# Tuning a nanobody against prophage integrase IntA

The target was prophage integrase IntA from Pseudomonas.

Target sequence: MPLLEFTARHARTIGKNYTLGDFDGLSLWVTKAGGKLWLFRYYWEGRQQRMSFGAYPDVSLKHARERRDEARELLAENINPCAHRKQARQEAEAEVKWGNFRSALGSTIY

Starting nanobody, numbered sequentially rather than by an antibody scheme: EVQLVESGGGLVQPGGSLRLSCAASGFKLRYESMSWVRQAPGKGLEWIGRISVVGRTNYNPSLKSLVTISRDNSKNTLYLQMNSLRAEDTATYYCATSLPFSQGPLGDTYWGQGTTVTVSS

Here is the predicted structure of the unmutated complex.
């Protein structure tokens, strides 16, 4: 059964961690303290992997499903979504740092 | 800063072809899915198509025979090839992405300034 927005909104702590499942590996992890985190579960090379898509309600059910779908597209092409995301973020950070360095250098020297 | 800059627009005759470019900075295209959209004068936005991280494309069915999306990861540039252009293809063309992998989960959609294509005799 797909997760309903009503269910996600009204989920509360029961004094221990639990999950509310959606389809295709996405779930809402409700923590003991009452926090709600989007988790995506998949298998990679025979081992279960998990990655977070952030906290509800900051990340909506719609946005979490979109992130799940992008990750599943990578899996269909035999690309590990977690590793891909790590590389994407690392290279984006490097681009910003290099751009800032060149801009500062251009202002000072050129 | 994330920036998208479209170019290659201009005046073209009906039946002609044109290739638009979208130069990206602040992230690597190789890690993202990217989209093209357009807006004709006085009209709403029309989705053209999308290219995935692995190069798989999906197109608006009404435009599928006219357009091809590609990219050159070494130049960090996205392309839109348009053929058999008609007067109704006159529009401002934009590339766009929500950076599904490079941004955190709350990332906004990024747009370029657009490039205008006019199809006229």
């Amino acid at each position: 059964m797909p997760l309903l927005e009503f269910t996600a909104r009204h989920a509360r702590t029961i004094g221990k961690n639990y999950t509310l499942g959606d389809f295709d590996g996405l779930s809402l992890w409700v923590t003991k303290a009452g926090g709600k985190l989007w988790l995506f579960r998949y298998y990679w090379e025979g081992r279960q992997q998990r990655m977070s898509f952030g906290a509800y309600p900051d990340v909506s059910l719609k946005h979490a499903r979109e992130r799940r779908d992008e990750a599943r597209e990578l899996l269909a092409e035999n690309i590990n979504p977690c590793a891909h995301r790590k590389q994407a973020r690392q290279e984006a950070e490097a681009e910003v740092k290099w751009g800032n360095f060149r801009s500062a250098l251009g202002s000072t020297i050129y | 800063e994330v920036q998208l800059v479209e170019s290659g627009g201009g005046l073209v005759q009906p039946g002609g072809s044109l290739r638009l470019s979208c130069a990206a900075s602040g992230f690597k295209l190789r890690y993202e899915s990217m989209s093209w959209v357009r807006q004709a004068p006085g009209k709403g936005l029309e989705w053209i198509g999308r290219i995935s991280v692995v190069g798989r494309t999906n197109y608006n069915p009404s435009l599928k025979s006219l357009v091809t999306i590609s990219r050159d990861n070494s130049k960090n540039t996205l392309y839109l090839q348009m053929n058999s252009l008609r007067a109704e293809d006159t529009a401002t063309y934009y590339c766009a992405t929500s950076l599904p992998f490079s941004q955190g989960p709350l990332g906004d959609t990024y747009w370029g300034q657009g490039t205008t294509v006019t199809v006229s005799s």

All structures and binding effects here were predicted from computer models, not measured.

## 1. Gly26Met/Tyr31Trp

Gly26Met/Tyr31Trp, placed in the starting nanobody, seemed unfavorable to predicted binding. In the binder's CDR1 loop, Tyr31 had rested against target His84, Gln87, Ala88 and Glu91, with a hydrogen bond to Glu91 and a backbone hydrogen bond to His84. Gly26 had only grazed the same helix.

The mutant could not be placed reliably on IntA. Tryptophan is larger than tyrosine and lacks its hydroxyl, so it may have fitted poorly, though methionine could also have strained the loop. The start remained the incumbent.

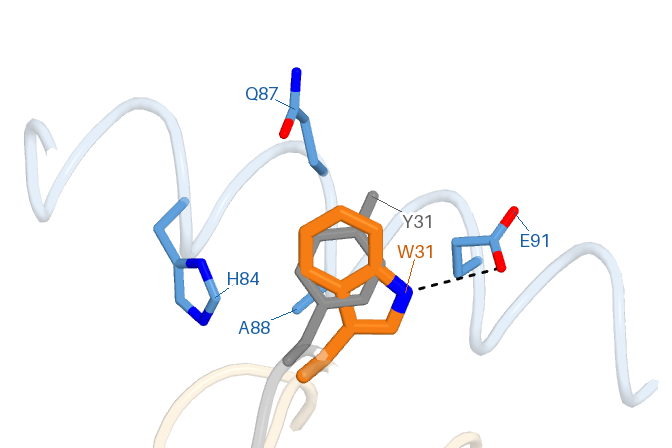
Tyr31Trp, with the old side chain in gray, the new one in orange, and target His84, Gln87, Ala88 and Glu91 in blue. Dashes in these pictures mark polar contacts in a single prediction; a bond that most other predictions lack is treated as absent in the text.

## 2. Lys28Arg/Ser52Thr/Leu106Asn

My read on Lys28Arg/Ser52Thr/Leu106Asn was a large gain in predicted affinity. Binder Arg28 kept the lysine's salt bridge to target Glu95, and nearby binder Arg30 gained one to Glu91. In CDR2, Thr52 brushed target Glu73 as serine had. In CDR3, Leu106 had packed against target Asp58, whereas Asn106 lay loosely by Asp58, Val59 and Arg67. Binder Pro105 lost its packing against Phe53.

A polar amide may suit those charged surroundings better than leucine, but no single mutation could be credited. This mutant became the incumbent.

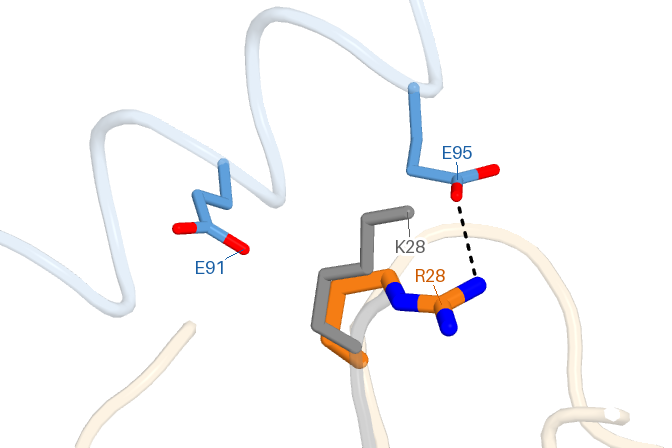
Lys28Arg beside target Glu91 and Glu95.

## 3. Phe27Trp/Phe101Asn/Gly107Asn

When introduced into the incumbent, Phe27Trp/Phe101Asn/Gly107Asn severely impaired modelled binding. Phe101 in CDR3 had nestled among target Glu70, Leu74, His84 and Arg85, with a backbone hydrogen bond to Arg89. Binder Gly107 had a backbone hydrogen bond to His63, while Phe27 hardly reached IntA.

No convincing complex formed. Trading a well-packed ring for a small amide was a plausible cause, although the other mutations could have reshaped their loops.

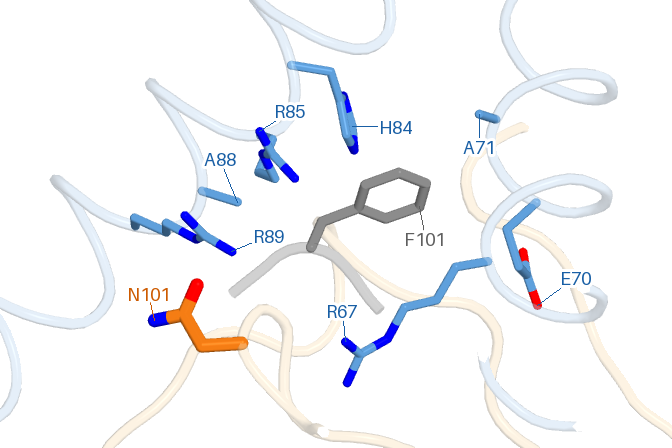
Phe101Asn, overlaid on the incumbent's pose, near target Glu70, His84, Arg85 and Arg89.

## 4. Tyr31Trp/Ser98Val

Tyr31Trp/Ser98Val appeared highly unfavorable to predicted binding. Binder Ser98, in CDR3, had made only glancing contact with target Arg67, so the more obvious loss was Tyr31's fit along the helix from His84 to Glu91. With no dependable placement for the mutant, however, harm from the branched valine could not be excluded.

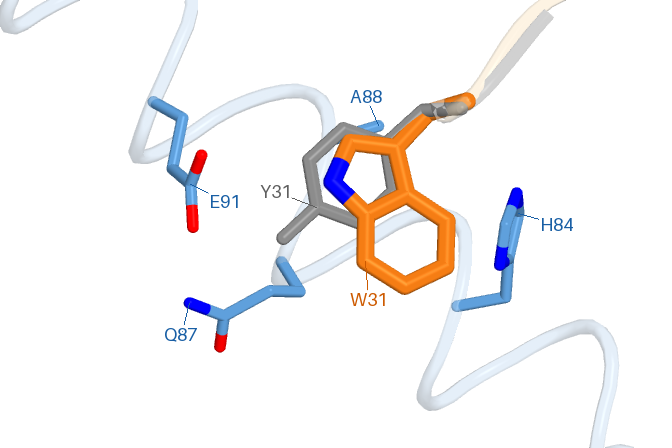
Tyr31Trp, superimposed on the incumbent's pose, with target His84, Gln87, Ala88 and Glu91.

## 5. Arg28Lys/Val53Thr/Gln103Asp

I read Arg28Lys/Val53Thr/Gln103Asp as a large loss in computed affinity. Binder Arg28 had paired with target Glu95, Val53 had packed against Leu74 and His84, and Gln103 had skimmed Arg89 and Ala92.

The mutant's binding mode was unresolved. Lysine had made the same salt bridge in the starting design, so that contact offered little explanation. Threonine may have put a hydroxyl where target Leu74 favored hydrocarbon, and aspartate added negative charge to a binder facing many glutamates.

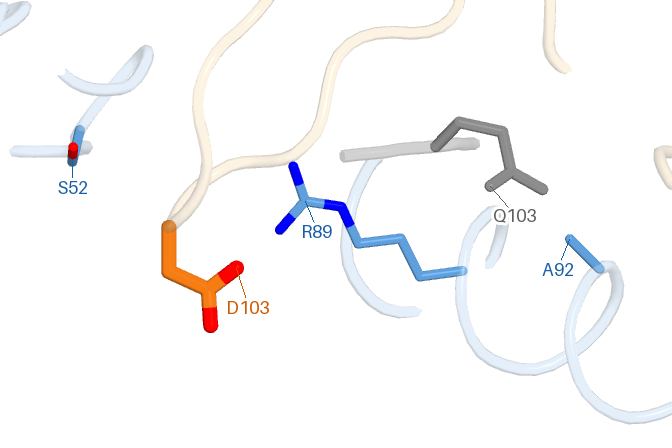
Gln103Asp, laid onto the incumbent's pose, near the target's Ser52, Arg89 and Ala92.

## 6. Tyr31Phe/Gln103Asp

Introducing Tyr31Phe/Gln103Asp sharply weakened predicted binding. Phenylalanine kept the ring of binder Tyr31 but removed the hydroxyl, the likely partner for target Glu91. No reliable complex emerged. It was tempting to blame that hydrogen bond, but Gln103Asp had also been in the previous mutant and might have been harmful itself.

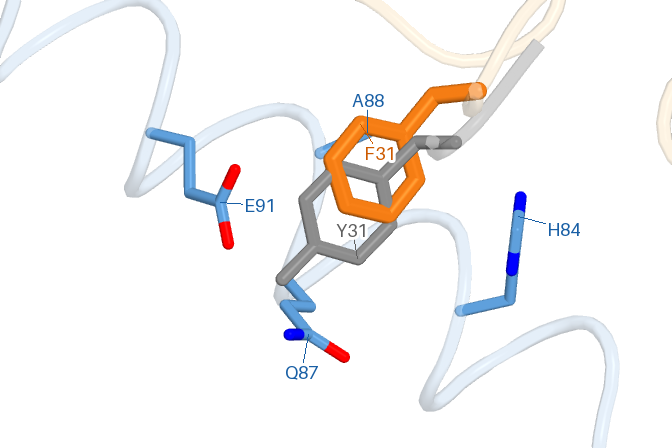
Tyr31Phe with target His84, Gln87, Ala88 and Glu91.

## 7. Tyr31Arg/Gln103Met

Placed in the incumbent, Tyr31Arg/Gln103Met seemed strongly unfavorable to modelled binding. Arginine could in principle pair with target Glu91, but a flexible, charged chain may be a poor substitute for a ring lying against His84 and Ala88. Methionine removed binder Gln103's amide from the fringe near target Arg89. The mutant found no clear position on IntA.

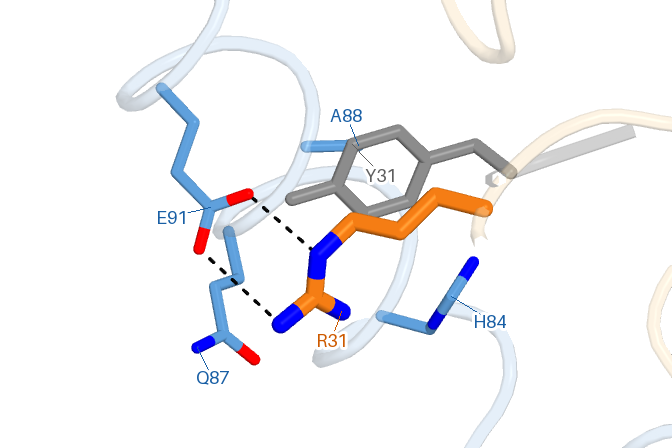
Tyr31Arg alongside target His84, Gln87, Ala88 and Glu91.

## 8. Gly26Asn/Tyr31Trp

My read on Gly26Asn/Tyr31Trp was a steep drop in expected affinity. Binder Gly26 had only brushed target Ala92 and Glu95, whereas Tyr31 had supplied both packing and hydrogen bonds. Tryptophan had now left the complex uncertain alongside three different partner mutations, which suggested that the bulky indole was a shared problem.

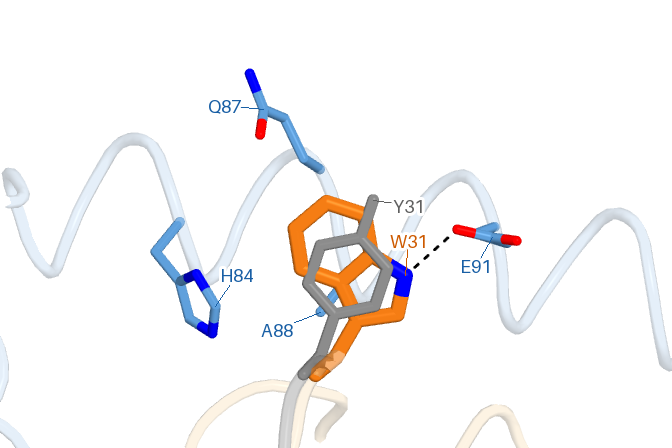
Tyr31Trp near target His84, Gln87, Ala88 and Glu91.

## 9. Tyr31Thr/Phe101Val

In this binder, Tyr31Thr/Phe101Val greatly impaired predicted binding. The two original rings had converged on target His84 from CDR1 and CDR3, with Phe101 also reaching Glu70, Leu74 and Arg85. Short, branched side chains probably could not span the same space, and the mutant had no trustworthy bound arrangement.

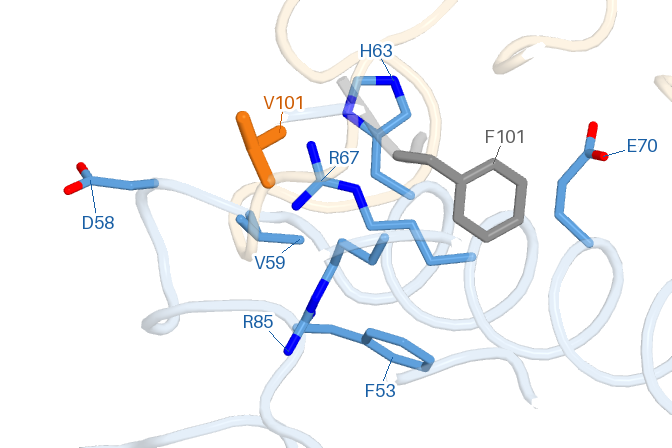
Phe101Val, overlaid on the incumbent's pose, with target residues including Arg67, Glu70 and Arg85.

## 10. Phe101His/Gly107Arg

Phe101His/Gly107Arg looked very unfavorable to computed binding. Histidine kept a ring at binder position 101, but a smaller, more polar one that may have suited target Leu74 poorly. Arginine at 107 added bulk where glycine had allowed a backbone hydrogen bond to target His63. Either could explain why no convincing complex formed.

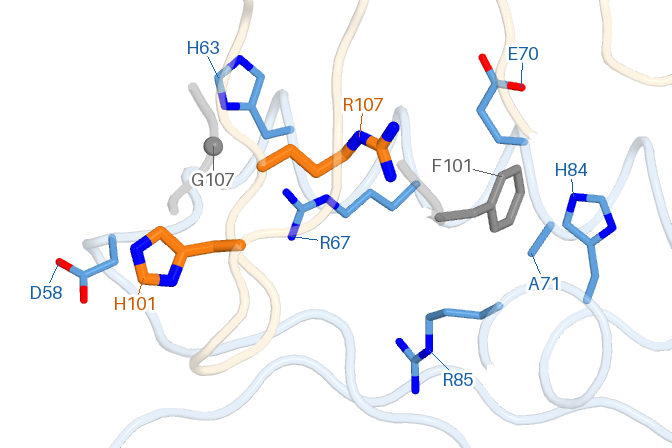
Phe101His/Gly107Arg, laid onto the incumbent's pose, near target Asp58, His63, Glu70 and His84.

## 11. Gly26Lys/Arg30Leu

I took Gly26Lys/Arg30Leu to be a large loss in predicted affinity. Leucine could not maintain binder Arg30's salt bridge to target Glu91, and a lysine at position 26, near target Glu95, evidently did not compensate. The mutant's placement was uncertain, and losing glycine's backbone freedom may have mattered as much as moving the charge.

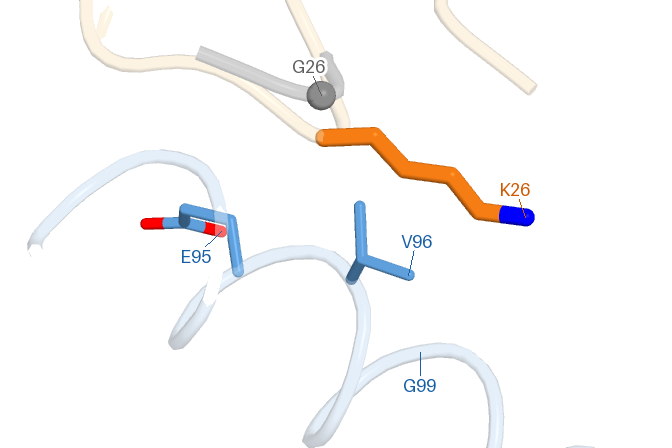
Gly26Lys beside target Glu95, Val96 and Gly99.

## 12. Pro100Ser/Gly104Arg

When introduced into the incumbent, Pro100Ser/Gly104Arg greatly improved predicted binding. In CDR3, Pro100 had simply rested against target Glu70. Ser100 hydrogen-bonded to it and packed against Arg67. Binder Gly104 had grazed Arg67, while Arg104 lightly touched target Arg89, a contact that explained little.

Elsewhere, binder Arg28, Val53 and Val54 gained packing against target Glu91, Glu70 and Leu74, respectively. Binder Arg30 lost its salt bridge to Glu91 and Pro105 its backbone hydrogen bond to Arg67, so neither seemed essential. Swapping rigid proline for a small hydrogen-bond donor may have let the interface settle, though the mutations were not tested separately. This mutant became the incumbent.

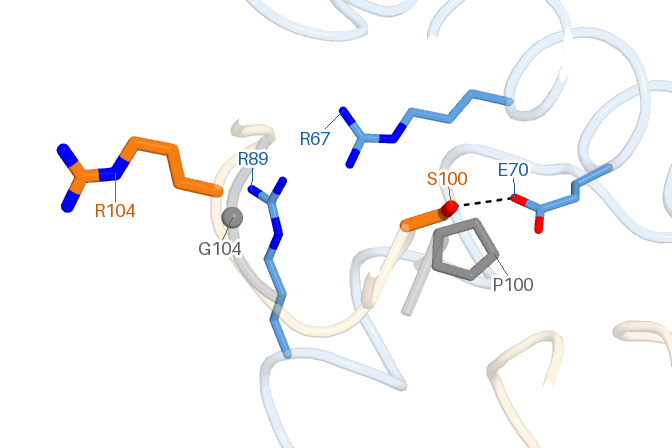
Pro100Ser/Gly104Arg with target Arg67, Glu70 and Arg89.

## 13. Arg28Asn/Val54His

Arg28Asn/Val54His, placed in the new incumbent, seemed highly unfavorable to modelled binding. Short, neutral asparagine could not reproduce binder Arg28's salt bridge to target Glu95. In CDR2, histidine may have crowded the spot where Val54 had fitted against target Glu73, Leu74 and Glu77. There was no reliable complex to distinguish these explanations.

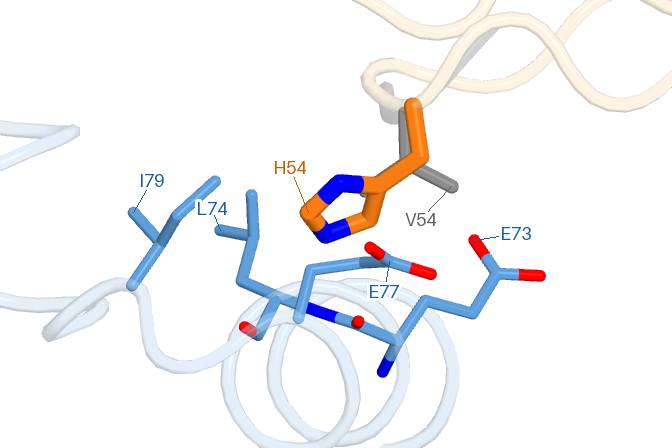
Val54His, superimposed on the incumbent's pose, near target Glu73, Leu74, Glu77 and Ile79.

## 14. Arg50Leu/Ser102Tyr

My read on Arg50Leu/Ser102Tyr was a major loss in computed affinity. Binder Arg50, salt-bridged to target Glu70 and Glu73 at the start, only skimmed Glu73 in the incumbent. Ser102 sat loosely by target Ala88, Arg89 and Ala92.

These light contacts did not explain why the mutant lacked a clear binding mode. Tyrosine may have been too large, or arginine's charge may have helped at a distance.

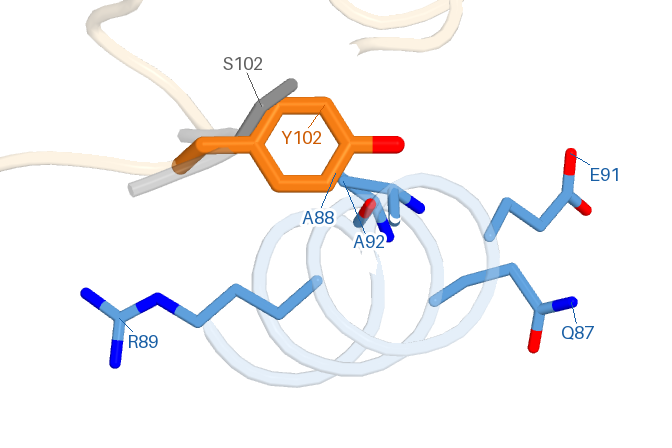
Ser102Tyr, overlaid on the incumbent's pose, near target Ala88, Arg89 and Ala92.

## 15. Tyr31Phe/Ser33Asn/Ser100Phe

Introducing Tyr31Phe/Ser33Asn/Ser100Phe severely impaired predicted binding. The nanobody shifted on IntA. Its Phe31 left the tyrosine's site for target Glu73, Leu74 and Glu77, and Asn33 hydrogen-bonded to Glu91, whereas Ser33 had lain near Glu70. Binder Phe100 packed against Gln87, giving up serine's contacts with Arg67 and Glu70.

CDR2 was displaced too: Thr52, Val53 and Val54 lost their respective packing against target Glu73, Glu70 and Leu74, although Val53 picked up His84. The new contacts apparently did not repay the lost ones.

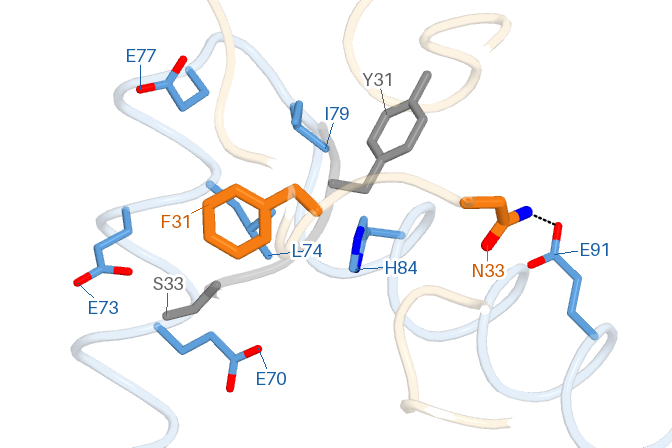
Tyr31Phe/Ser33Asn with target Glu70, Glu73, Leu74, Glu77, His84 and Glu91.

## 16. Tyr31Lys/Phe101Val

Tyr31Lys/Phe101Val appeared strongly unfavorable to predicted binding. Both binder rings flanking target His84 were removed, and no dependable complex remained. Lysine offered a charge for target Glu91, but probably neither it nor valine could replace the broad aromatic packing.

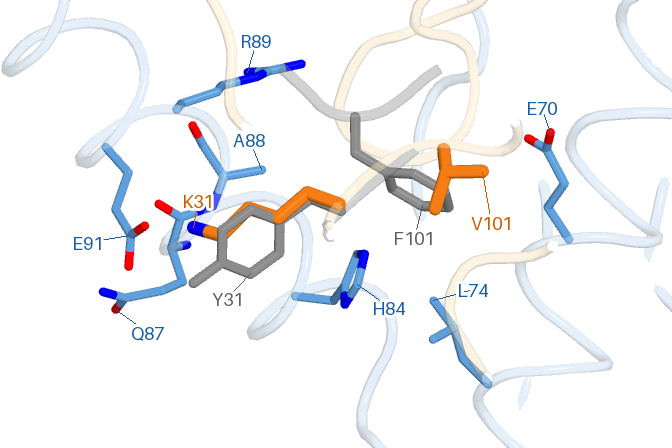
Tyr31Lys/Phe101Val, laid onto the incumbent's pose, with target Glu70, Leu74, His84 and Glu91.

## What IntA wants from a binder

The best design was mutant 12, which carried Lys28Arg/Ser52Thr/Pro100Ser/Gly104Arg/Leu106Asn. It was predicted to bind far better than the start, and its interface was modelled with confidence.

Final sequence: EVQLVESGGGLVQPGGSLRLSCAASGFRLRYESMSWVRQAPGKGLEWIGRITVVGRTNYNPSLKSLVTISRDNSKNTLYLQMNSLRAEDTATYYCATSLSFSQRPNGDTYWGQGTTVTVSS

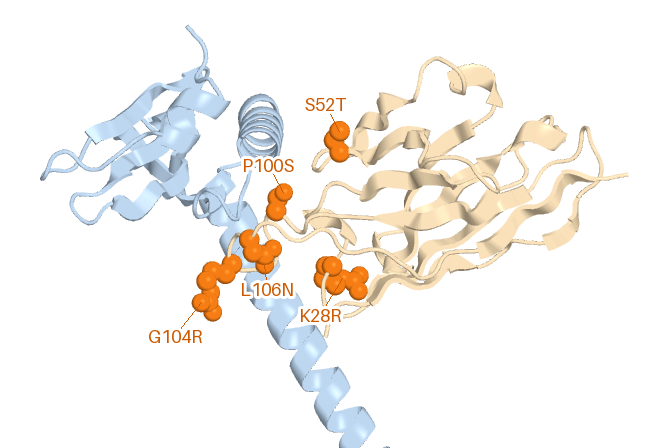
The final complex, with IntA in pale blue, the nanobody in pale orange, and side chains that differ from the start as orange spheres.

The predictions favored an aromatic pair around target His84: binder Tyr31, which also hydrogen-bonded to Glu91, and Phe101, which reached Glu70, Leu74 and Arg85. Beside them, the binder's compact Thr52, Val53 and Val54 covered the helix around target Leu74, while Arg28 and Arg56 supplied positive charge for target Glu95 and Glu77.

In CDR3, the preferred design had small polar side chains at 100 and 106, with Ser100 bonding to target Glu70. Backbone hydrogen bonds linked binder Ser98 and Asn106 to target Arg67, Gln103 to Arg89, and Gly107 to Asp58, while Pro105 rested against Phe53 and Gly54.

Because mutations always came in groups, the warnings were inferences. The predictions disfavored replacing either aromatic, adding bulk at Gly26, Ser102 or Gly107, and putting phenylalanine at 100 or aspartate at 103. They favored keeping the CDR2 valines nonpolar and the arginines facing IntA's glutamates.